Side-chain substitutions in a minibinder directed at an Rrf2 family transcriptional regulator

The starting design is a 66-residue minibinder that lays its first two helices, and the loop between them, against an Rrf2 family transcriptional regulator from Amycolatopsis sp. SID8362. All structures and outcomes described here come from computational prediction rather than experiment.

Target sequence: MGKGVEAALHCCVIMHWLAGRPVTSAQLASFFGLPPAYLQKTLRALVSDGLAEATRGQSGGFVLRRPGERISLMDVVAAVEGREPAFQCEEIRLSGRSGELGHRPGQCAVSRAMGRAELSYRTALAGQSIADVAGEAGSRARDRTIAAFS

Starting design: MDDLTRSYRNLVDDIIEFAYRNGISLEDPSFRNSVRTAIRIGERYGIETPEEVRERIRERARRLAQ

Co-folded model of the target and the binder:
């Protein structure tokens, strides 16, 4: 899981709390103490995947395209890192003597073990929404954050 | 089809395809847990019933076996 995922998740929580008020990459960058170009890249990934949209004009910025109750953590990870598995078998067992034994589709035991771990991780992230995470942060964190963007 | 429905269906399809690519059987507890989560999400969003999700999983699994 890359550095961009952390930033994307925090941006989604903030946009969820702002409830449709647009926020700029500069405002988010100032809030987190990060370079604006870094957050611009992250926000573009959310837009490209359809989780956020950019609004134009002097009052423009970014908003979520749907409520945080309908954006899972896995949706955000997929937007930033793509949908491909983190572990892929390199077919080491298909070379040399191992390959001669005809072992093939259905993956080796190592691949299955890593696959179960990744499937469990994806499932846990899919089962939580941005709204769930925002709710765990609590109303004090929400109120202070909203005030910081006013 | 709207973005929410497409996102949800991609989630379900990815679970199935990922399990198939890694040799995880449909009876594996990890896969069953993923299906249960997908059903809960589909009901929450009002997109699919549990039976519709199960049927889509069966159909996708058949296509991947070809």
């Amino acid at each position: 899981m890359g550095k961009g995922v952390e930033a994307a998740l925090h941006c989604c929580v903030i946009m969820h709390w702002l409830a449709g008020r647009p926020v700029t990459s500069a405002q988010l960058a100032s809030f987190f103490g990060l370079p604006p170009a870094y957050l611009q890249k992250t926000l573009r990934a959310l837009v490209s995947d359809g989780l956020a949209e950019a609004t134009r004009g002097q009052s423009g910025g970014f908003v979520l395209r749907r409520p945080g109750e309908r954006i899972s953590l896995m949706d955000v990870v997929a937007a930033v890192e793509g949908r491909e598995p983190a572990f892929q078998c390199e077919e080491i067992r298909l070379s040399g003597r191992s390959g001669e034994l005809g072992h093939r589709p259905g993956q080796c035991a190592v691949s299955r073990a890593m696959g179960r771990a990744e499937l469990s991780y994806r499932t846990a992230l899919a089962g939580q929404s941005i709204a769930d995470v925002a709710g765990e942060a609590g109303s004090r964190a929400r109120d202070r954050t909203i005030a910081a963007f006013s | 089809m709207d973005d929410l429905t497409r996102s949800y269906r991609n989630l379900v399809d990815d679970i199935i395809e990922f399990a198939y690519r890694n040799g995880i059987s449909l009876e594996d507890p990890s896969f069953r847990n993923s299906v249960r989560t997908a059903i809960r999400i589909g009901e929450r969003y009002g997109i699919e019933t549990p039976e519709e999700v199960r049927e889509r999983i069966r159909e996708r699994a058949r296509r991947l076996a070809q």

Along the binder's helix 1, Asp3 and Asp14 form salt bridges with the target's Arg65 and Arg83, while Phe18 covers the target's Pro85, Gly115, Glu118 and Leu119. In the loop, the binder's Ile24 and Asp28 meet the target's Arg116. Helix 2 runs past the target's Thr123 and Ala126 and places the binder's Tyr45 against the target's Arg70. Each variant is built from the best design so far and compared with it.

1. The substitution Y45F is predicted to bind much more weakly. The binder's Tyr45, in helix 2, rests against the target's Arg70, but with phenylalanine the complex cannot be placed reliably. Only the hydroxyl is removed, which suggests that this site favors a ring with a polar group. The starting design is retained.

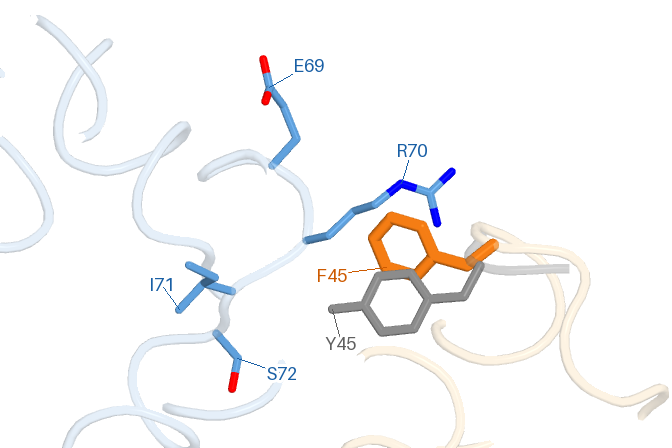
Y45F near the target's Glu69, Arg70 and Ser72, with the old side chain gray, the new one orange and target residues blue. Dashes in these pictures mark polar contacts in a single prediction; a bond that most other predictions lack is treated as absent in the text.

2. With R21N/I24V/R44K, predicted affinity is higher. The binder's position 21, in helix 1, gives up its salt bridge to the target's Glu84. In the loop, Val24 keeps contact with the target's Gly115 and trades Arg116 for Leu119, while Lys44 remains peripheral. The binder's Asn22 gains backbone hydrogen bonds to the target's Ser111 and Arg112, perhaps because the loop seats better. All three substitutions are carried forward.

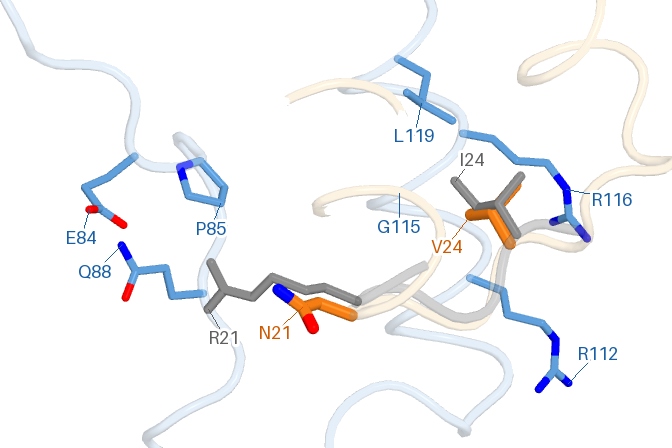
I24V and R21N with the target's Glu84, Gly115, Arg116 and Leu119.

3. N22V/V24T/K44Y is predicted to bind far more weakly and is discarded. No dependable arrangement of the complex emerges. Valine cannot reproduce the side-chain hydrogen bond from the binder's Asn22 to the target's Ser111, and threonine brings a hydroxyl to Val24's nonpolar contact. Either change could matter, as could the bulkier Tyr44.

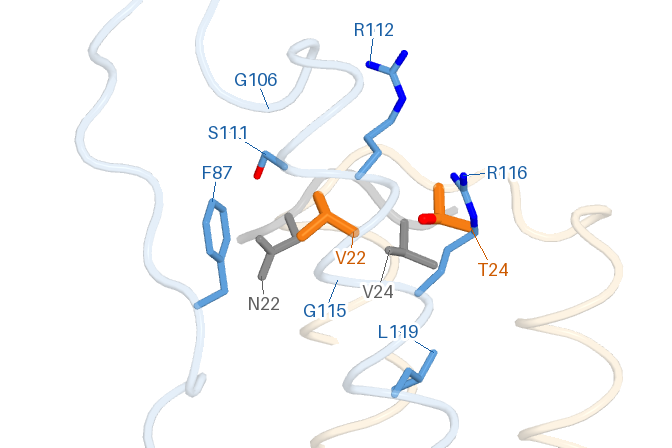
N22V and V24T with the target's Ser111, Arg112, Gly115 and Leu119.

4. For D14F/G23A/N33Y, predicted affinity is much lower. The binder's Phe14 reaches the target's Pro85, Glu118, Leu119 and Arg122 but forfeits the salt bridge to Arg83. In the loop, Ala23 loses glycine's backbone hydrogen bond to the target's Gly106, and in helix 2 Tyr33 meets the target's Thr123. The binder shifts, and the added ring contacts apparently do not repay the lost polar ones. The variant is dropped.

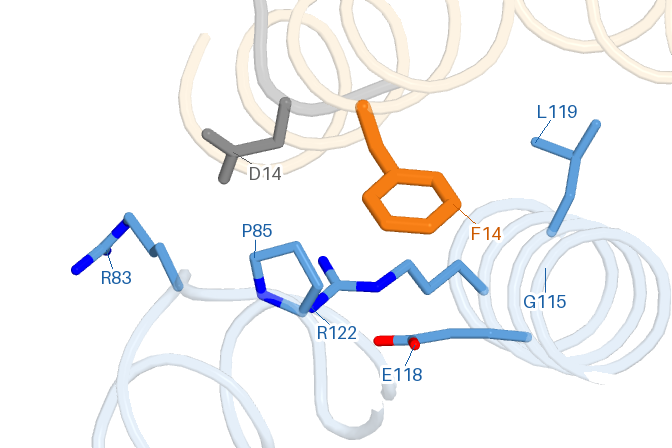
D14F with the target's Arg83, Pro85, Glu118, Leu119 and Arg122.

5. L4V/S7P/F31Y is expected to bind much more weakly and is not kept. The binder's Val4 only grazes the target's Arg70, whereas leucine lay against both Arg66 and Arg70. Pro7 makes little contact and may distort helix 1, since proline lacks a backbone amide hydrogen. Consistent with this, the binder's Asp3 loses its salt bridge to the target's Arg65. Tyr31 keeps phenylalanine's contact with the target's Leu119.

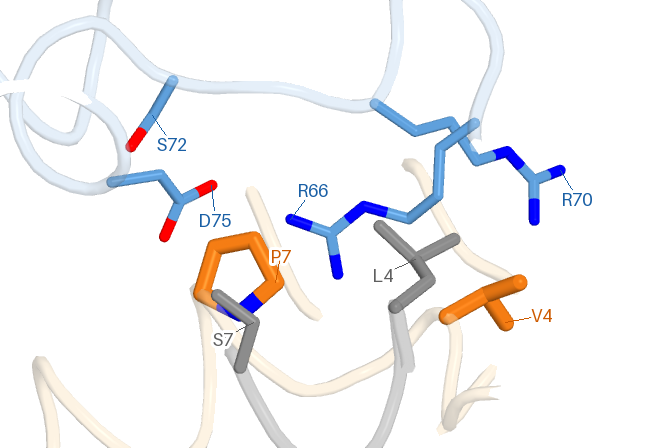
S7P and L4V near the target's Arg66, Arg70 and Asp75, with the old binder laid onto the new pose.

6. Predicted affinity is far lower for D3R/V24A. Reversing the charge at the binder's position 3 removes the salt bridge to the target's Arg65 and introduces a cation near an arginine-rich loop. Ala24 no longer reaches the target's Gly115 or Leu119, and the binder's Asn22 loses its hydrogen bonds to the target's Ser111 and Arg112. Both ends of helix 1 appear to loosen, and neither substitution is retained.

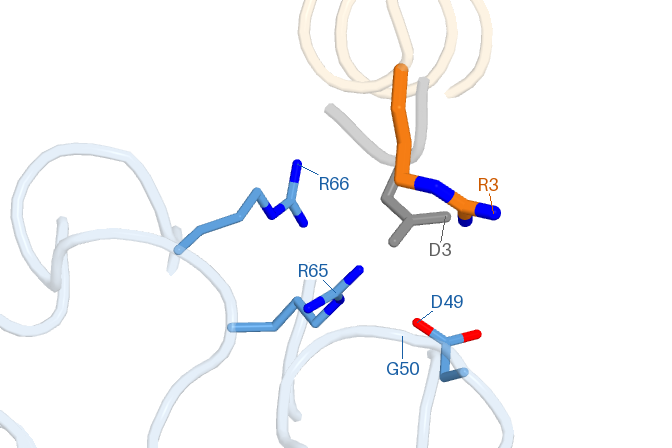
D3R with the target's Asp49, Gly50, Arg65 and Arg66.

7. The substitution S30A is predicted to bind more tightly and is carried forward. The binder's position 30, in helix 2, lies against the target's Arg116 both before and after, so the contacts do not explain the gain. Alanine may stabilize the helix, or suit the aliphatic part of the arginine better than a hydroxyl does.

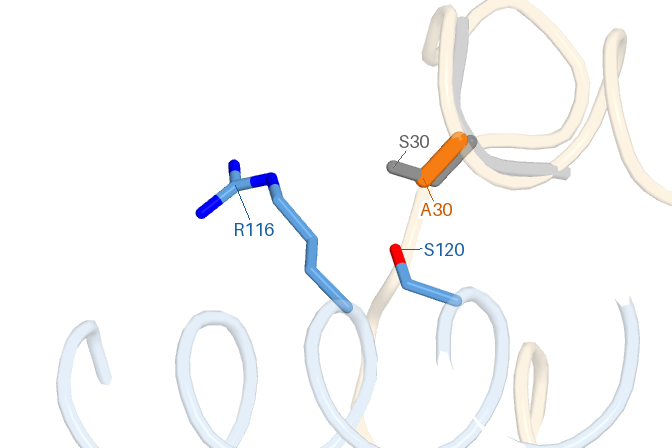
S30A with the target's Arg116 and Ser120.

8. N10R/F18I/N22H gives higher predicted affinity and becomes the best design so far. All three positions lie in helix 1. The binder's Arg10 forms a salt bridge with the target's Asp49, although it approaches the like-charged Arg83. Ile18 exchanges the target's Pro85 for Leu119 while keeping Glu118 and Arg122. His22 preserves the backbone hydrogen bonds of Asn22, bonds to the backbone of the target's Phe87, and fits against Ser111, Met114 and Gly115. The individual contributions cannot be separated.

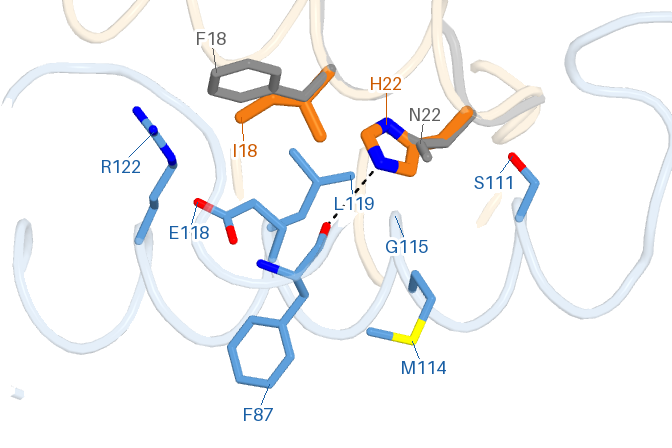
N22H and F18I with the target's Phe87, Ser111, Met114, Glu118 and Leu119.

9. A38L/G42A is predicted to bind more tightly, and both substitutions are kept. Neither of these helix 2 positions has lasting contact with the target, before or after. The effect is presumably indirect, as leucine may fill out the binder's core and alanine favors a helix more than glycine does. Elsewhere, the binder's Ser7 gains a hydrogen bond to the target's Arg66.

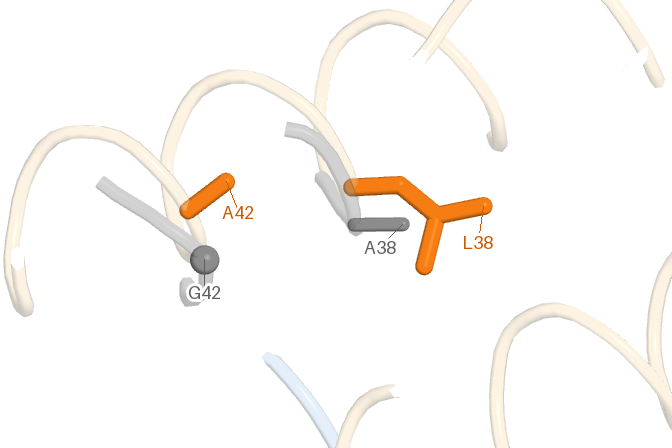
A38L and G42A, with no target residue close enough to be drawn.

10. With I18W/N21H/S34T, predicted affinity is much lower. The binder's Trp18 hydrogen-bonds to the backbone of the target's Arg83 but leaves Glu118 and Leu119. His21 settles against the target's Pro85, and Thr34 touches the target's Thr123 without serine's hydrogen bond. The binder's Asp14 also loses a salt bridge to the target's Arg122, so the large indole may be displacing helix 1. The variant is set aside.

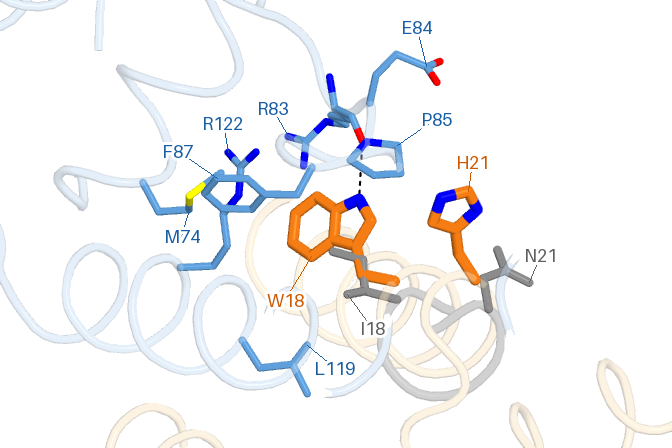
I18W and N21H with the target's Arg83, Pro85, Leu119 and Arg122.

11. N33H/S34P is predicted to bind more weakly and is discarded. The binder's His33 makes fuller contact with the target's Thr123, but Pro34 loses the hydrogen bond to that residue. Proline may also bend helix 2 and disturb the adjoining loop, where the binder's Val24 parts from the target's Arg116.

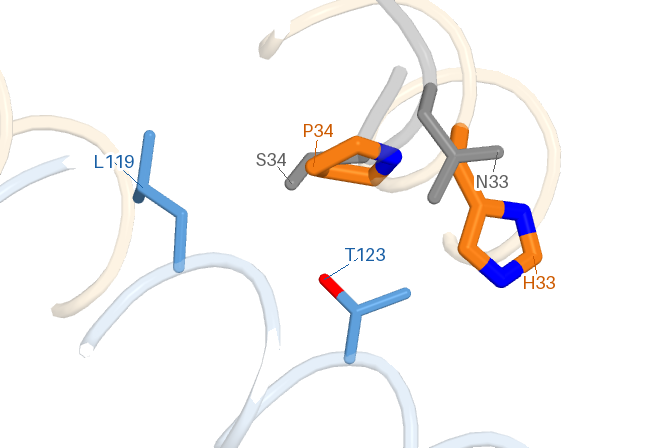
S34P and N33H with the target's Leu119 and Thr123.

12. Predicted affinity for L4M/I18D/Y45M is far lower. The binder's Met4 still meets the target's Arg70. Asp18 pairs with the target's Arg122, but sits close to the like-charged Glu118 and gives up Leu119. Met45 loses both tyrosine's contact with the target's Arg70 and its hydrogen bond to the Glu69 backbone. That loss recalls variant 1, though Asp18 may contribute too. None of the substitutions is kept.

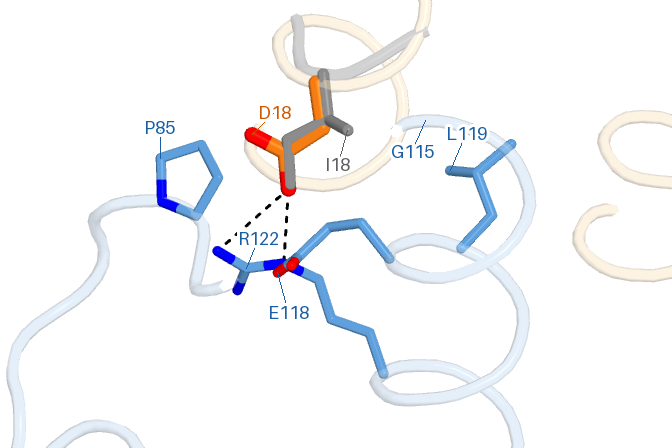
I18D with the target's Glu118, Leu119 and Arg122.

13. D3W/H22L/Y45H leaves predicted affinity about the same. The binder's Trp3 replaces the salt bridge to the target's Arg65 with contacts to Leu51, Arg66 and Asp75 and a hydrogen bond to the Asp49 backbone. Leu22 keeps its backbone hydrogen bonds and lies against the target's Phe87, Cys89 and Gly115. His45, another polar ring, stays on the target's Arg70. Gains and losses may cancel, and the best design so far stands.

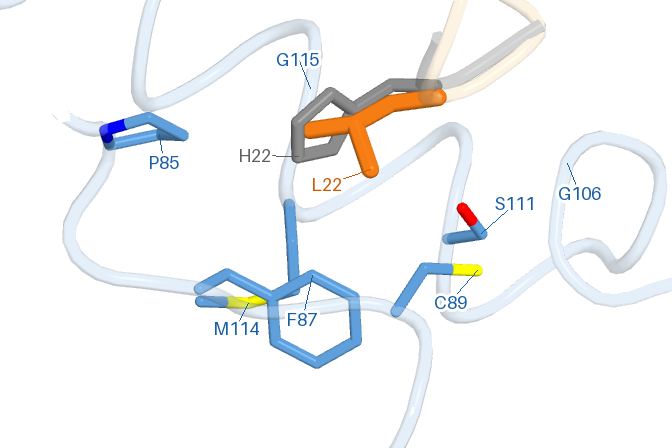
H22L with the target's Phe87, Cys89, Ser111 and Gly115.

14. For L11I/T37S, predicted affinity is essentially unchanged. The binder's Ile11, in helix 1, adds the target's Met74 to its contact with Ala126, while Ser37, in helix 2, remains against the target's Thr123. These conservative substitutions preserve the character of each site and are not carried forward.

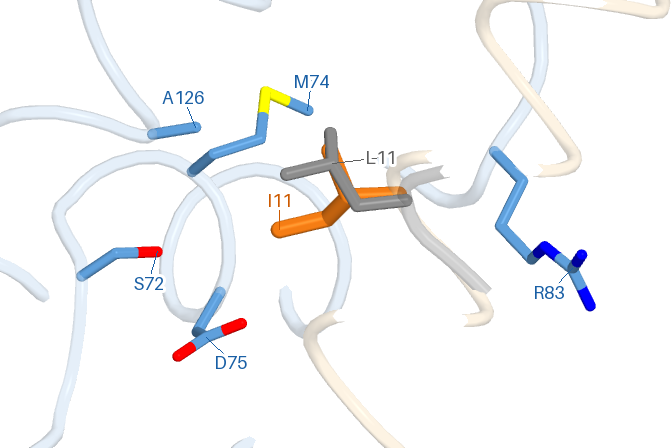
L11I with the target's Met74 and Ala126.

15. L4A/I18E/I41V is predicted to bind about as tightly as the best design so far, which is retained. The binder's Ala4 touches the target's Arg66 and Arg70, whereas Val41 largely withdraws from the target's Ala126. Glu18 lies against the target's Pro85 and Glu118. An acid is therefore not excluded at position 18, and glutamate's longer aliphatic stem may suit it better than aspartate does.

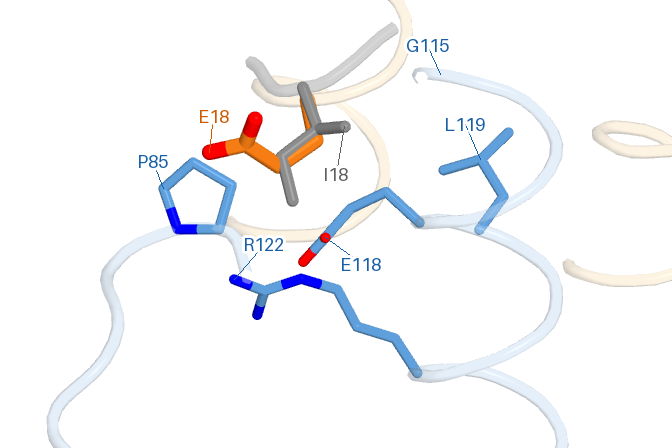
I18E with the target's Pro85, Glu118, Leu119 and Arg122.

16. L4K/I18T/V24D is predicted to bind much more weakly and is dropped. The binder's placement becomes too uncertain for contacts to be read. Lys4 would bring positive charge toward the target's Arg70, Thr18 offers less nonpolar surface to the target's Leu119, and Asp24 puts a charge where valine fitted against the target's Gly115. Any of these could be responsible.

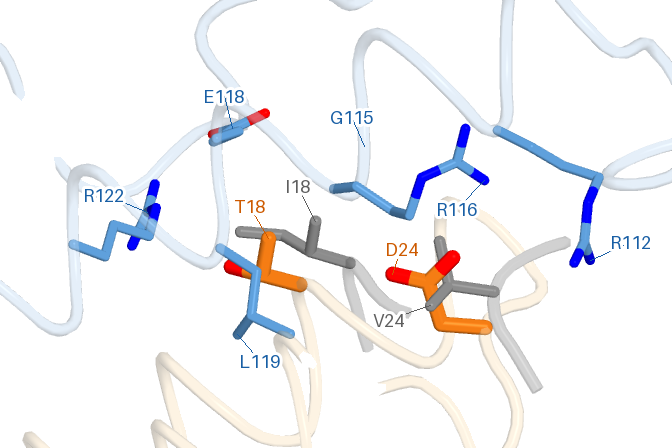
I18T and V24D with the target's Arg112, Gly115, Arg116 and Leu119.

17. With R10K/D14H/F31H, predicted affinity is again much lower. The binder's Lys10 keeps the salt bridge to the target's Asp49, and His31 touches the target's Arg116 and Leu119. His14 hydrogen-bonds to the backbone of the target's Arg83 but loses aspartate's salt bridges to Arg83 and Arg122. Together with variant 4, this suggests that the arginine pair favors an anion. The variant is not kept.

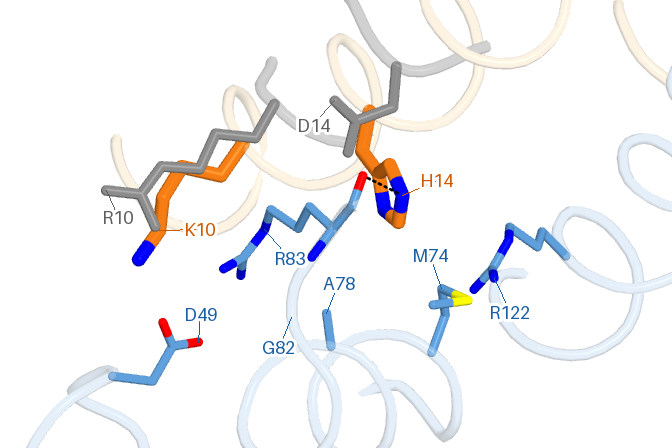
D14H and R10K with the target's Asp49, Arg83 and Arg122.

18. L4A/S7H/T37A is predicted to bind more tightly and is adopted. The binder's His7 keeps serine's hydrogen bond to the target's Arg66, adds one to the Asp49 backbone, and nestles against Asp49, Leu51 and Asp75. Ala4 touches the target's Arg66 in place of Arg70, and Ala37 stays on Thr123. The binder's Asp2 and Arg6 gain salt bridges to the target's Arg70 and Asp49, respectively. Histidine plausibly fills this polar site better, although it is not tested alone.

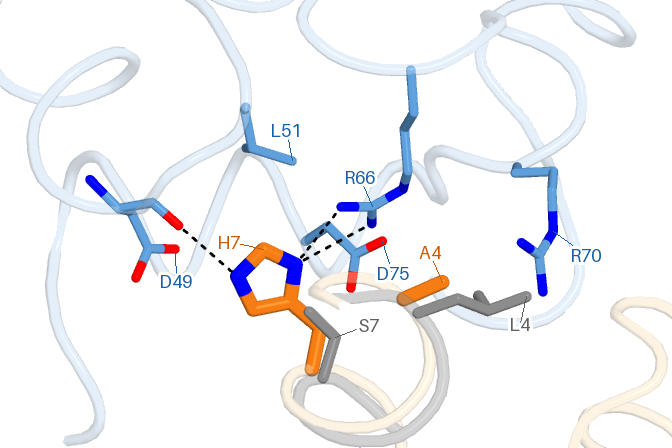
S7H and L4A with the target's Asp49, Leu51, Arg66, Arg70 and Asp75.

Variant 18 is the best design overall, with a confidently modelled interface and a predicted affinity far higher than that of the starting design. It carries L4A/S7H/N10R/F18I/R21N/N22H/I24V/S30A/T37A/A38L/G42A/R44K.

Final design: MDDATRHYRRLVDDIIEIAYNHGVSLEDPAFRNSVRALIRIAEKYGIETPEEVRERIRERARRLAQ

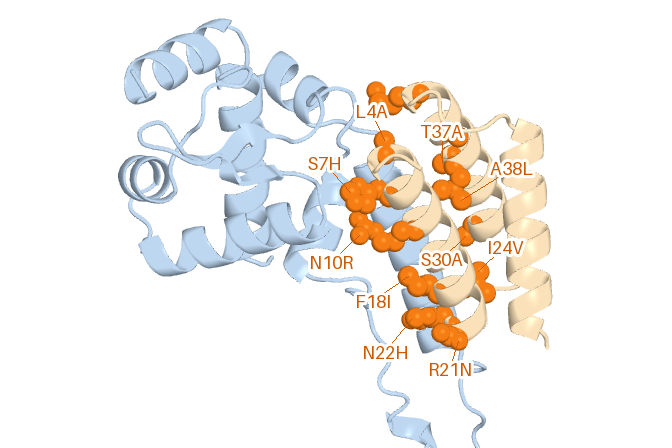
The whole final complex, with the target pale blue, the binder pale orange and side chains that differ from the start shown as orange spheres.

The predictions favor a binder whose first helix complements the target's charges. Acids at binder positions 2, 3 and 14 meet the target's Arg70, Arg65 and the Arg83/Arg122 pair, respectively, while arginines at binder positions 6 and 10 meet the target's Asp49. Between these sites, a small residue at position 4 accompanies a hydrogen-bonding ring at position 7.

Farther along, the target's helix from Ser111 to Ala126 favors moderately sized, largely nonpolar partners. These are the binder's Leu11, Ile15, Ile18, Val24 and Ile41, with alanines at positions 30 and 37. The binder's His22 and its backbone hydrogen bonds secure the end of helix 1, and position 45 favors a polar ring beside the target's Arg70. Helix-forming residues at positions 38 and 42 appear to help without touching the target.

The clearest change to avoid is removing the hydroxyl of the binder's Tyr45. Other warnings come from combined substitutions and are less certain. The predictions disfavor losing the acid at binder position 14, adding cations at 3 or 4, placing tryptophan or a short polar residue at 18, shrinking or polarizing 24, and introducing proline into either interface helix.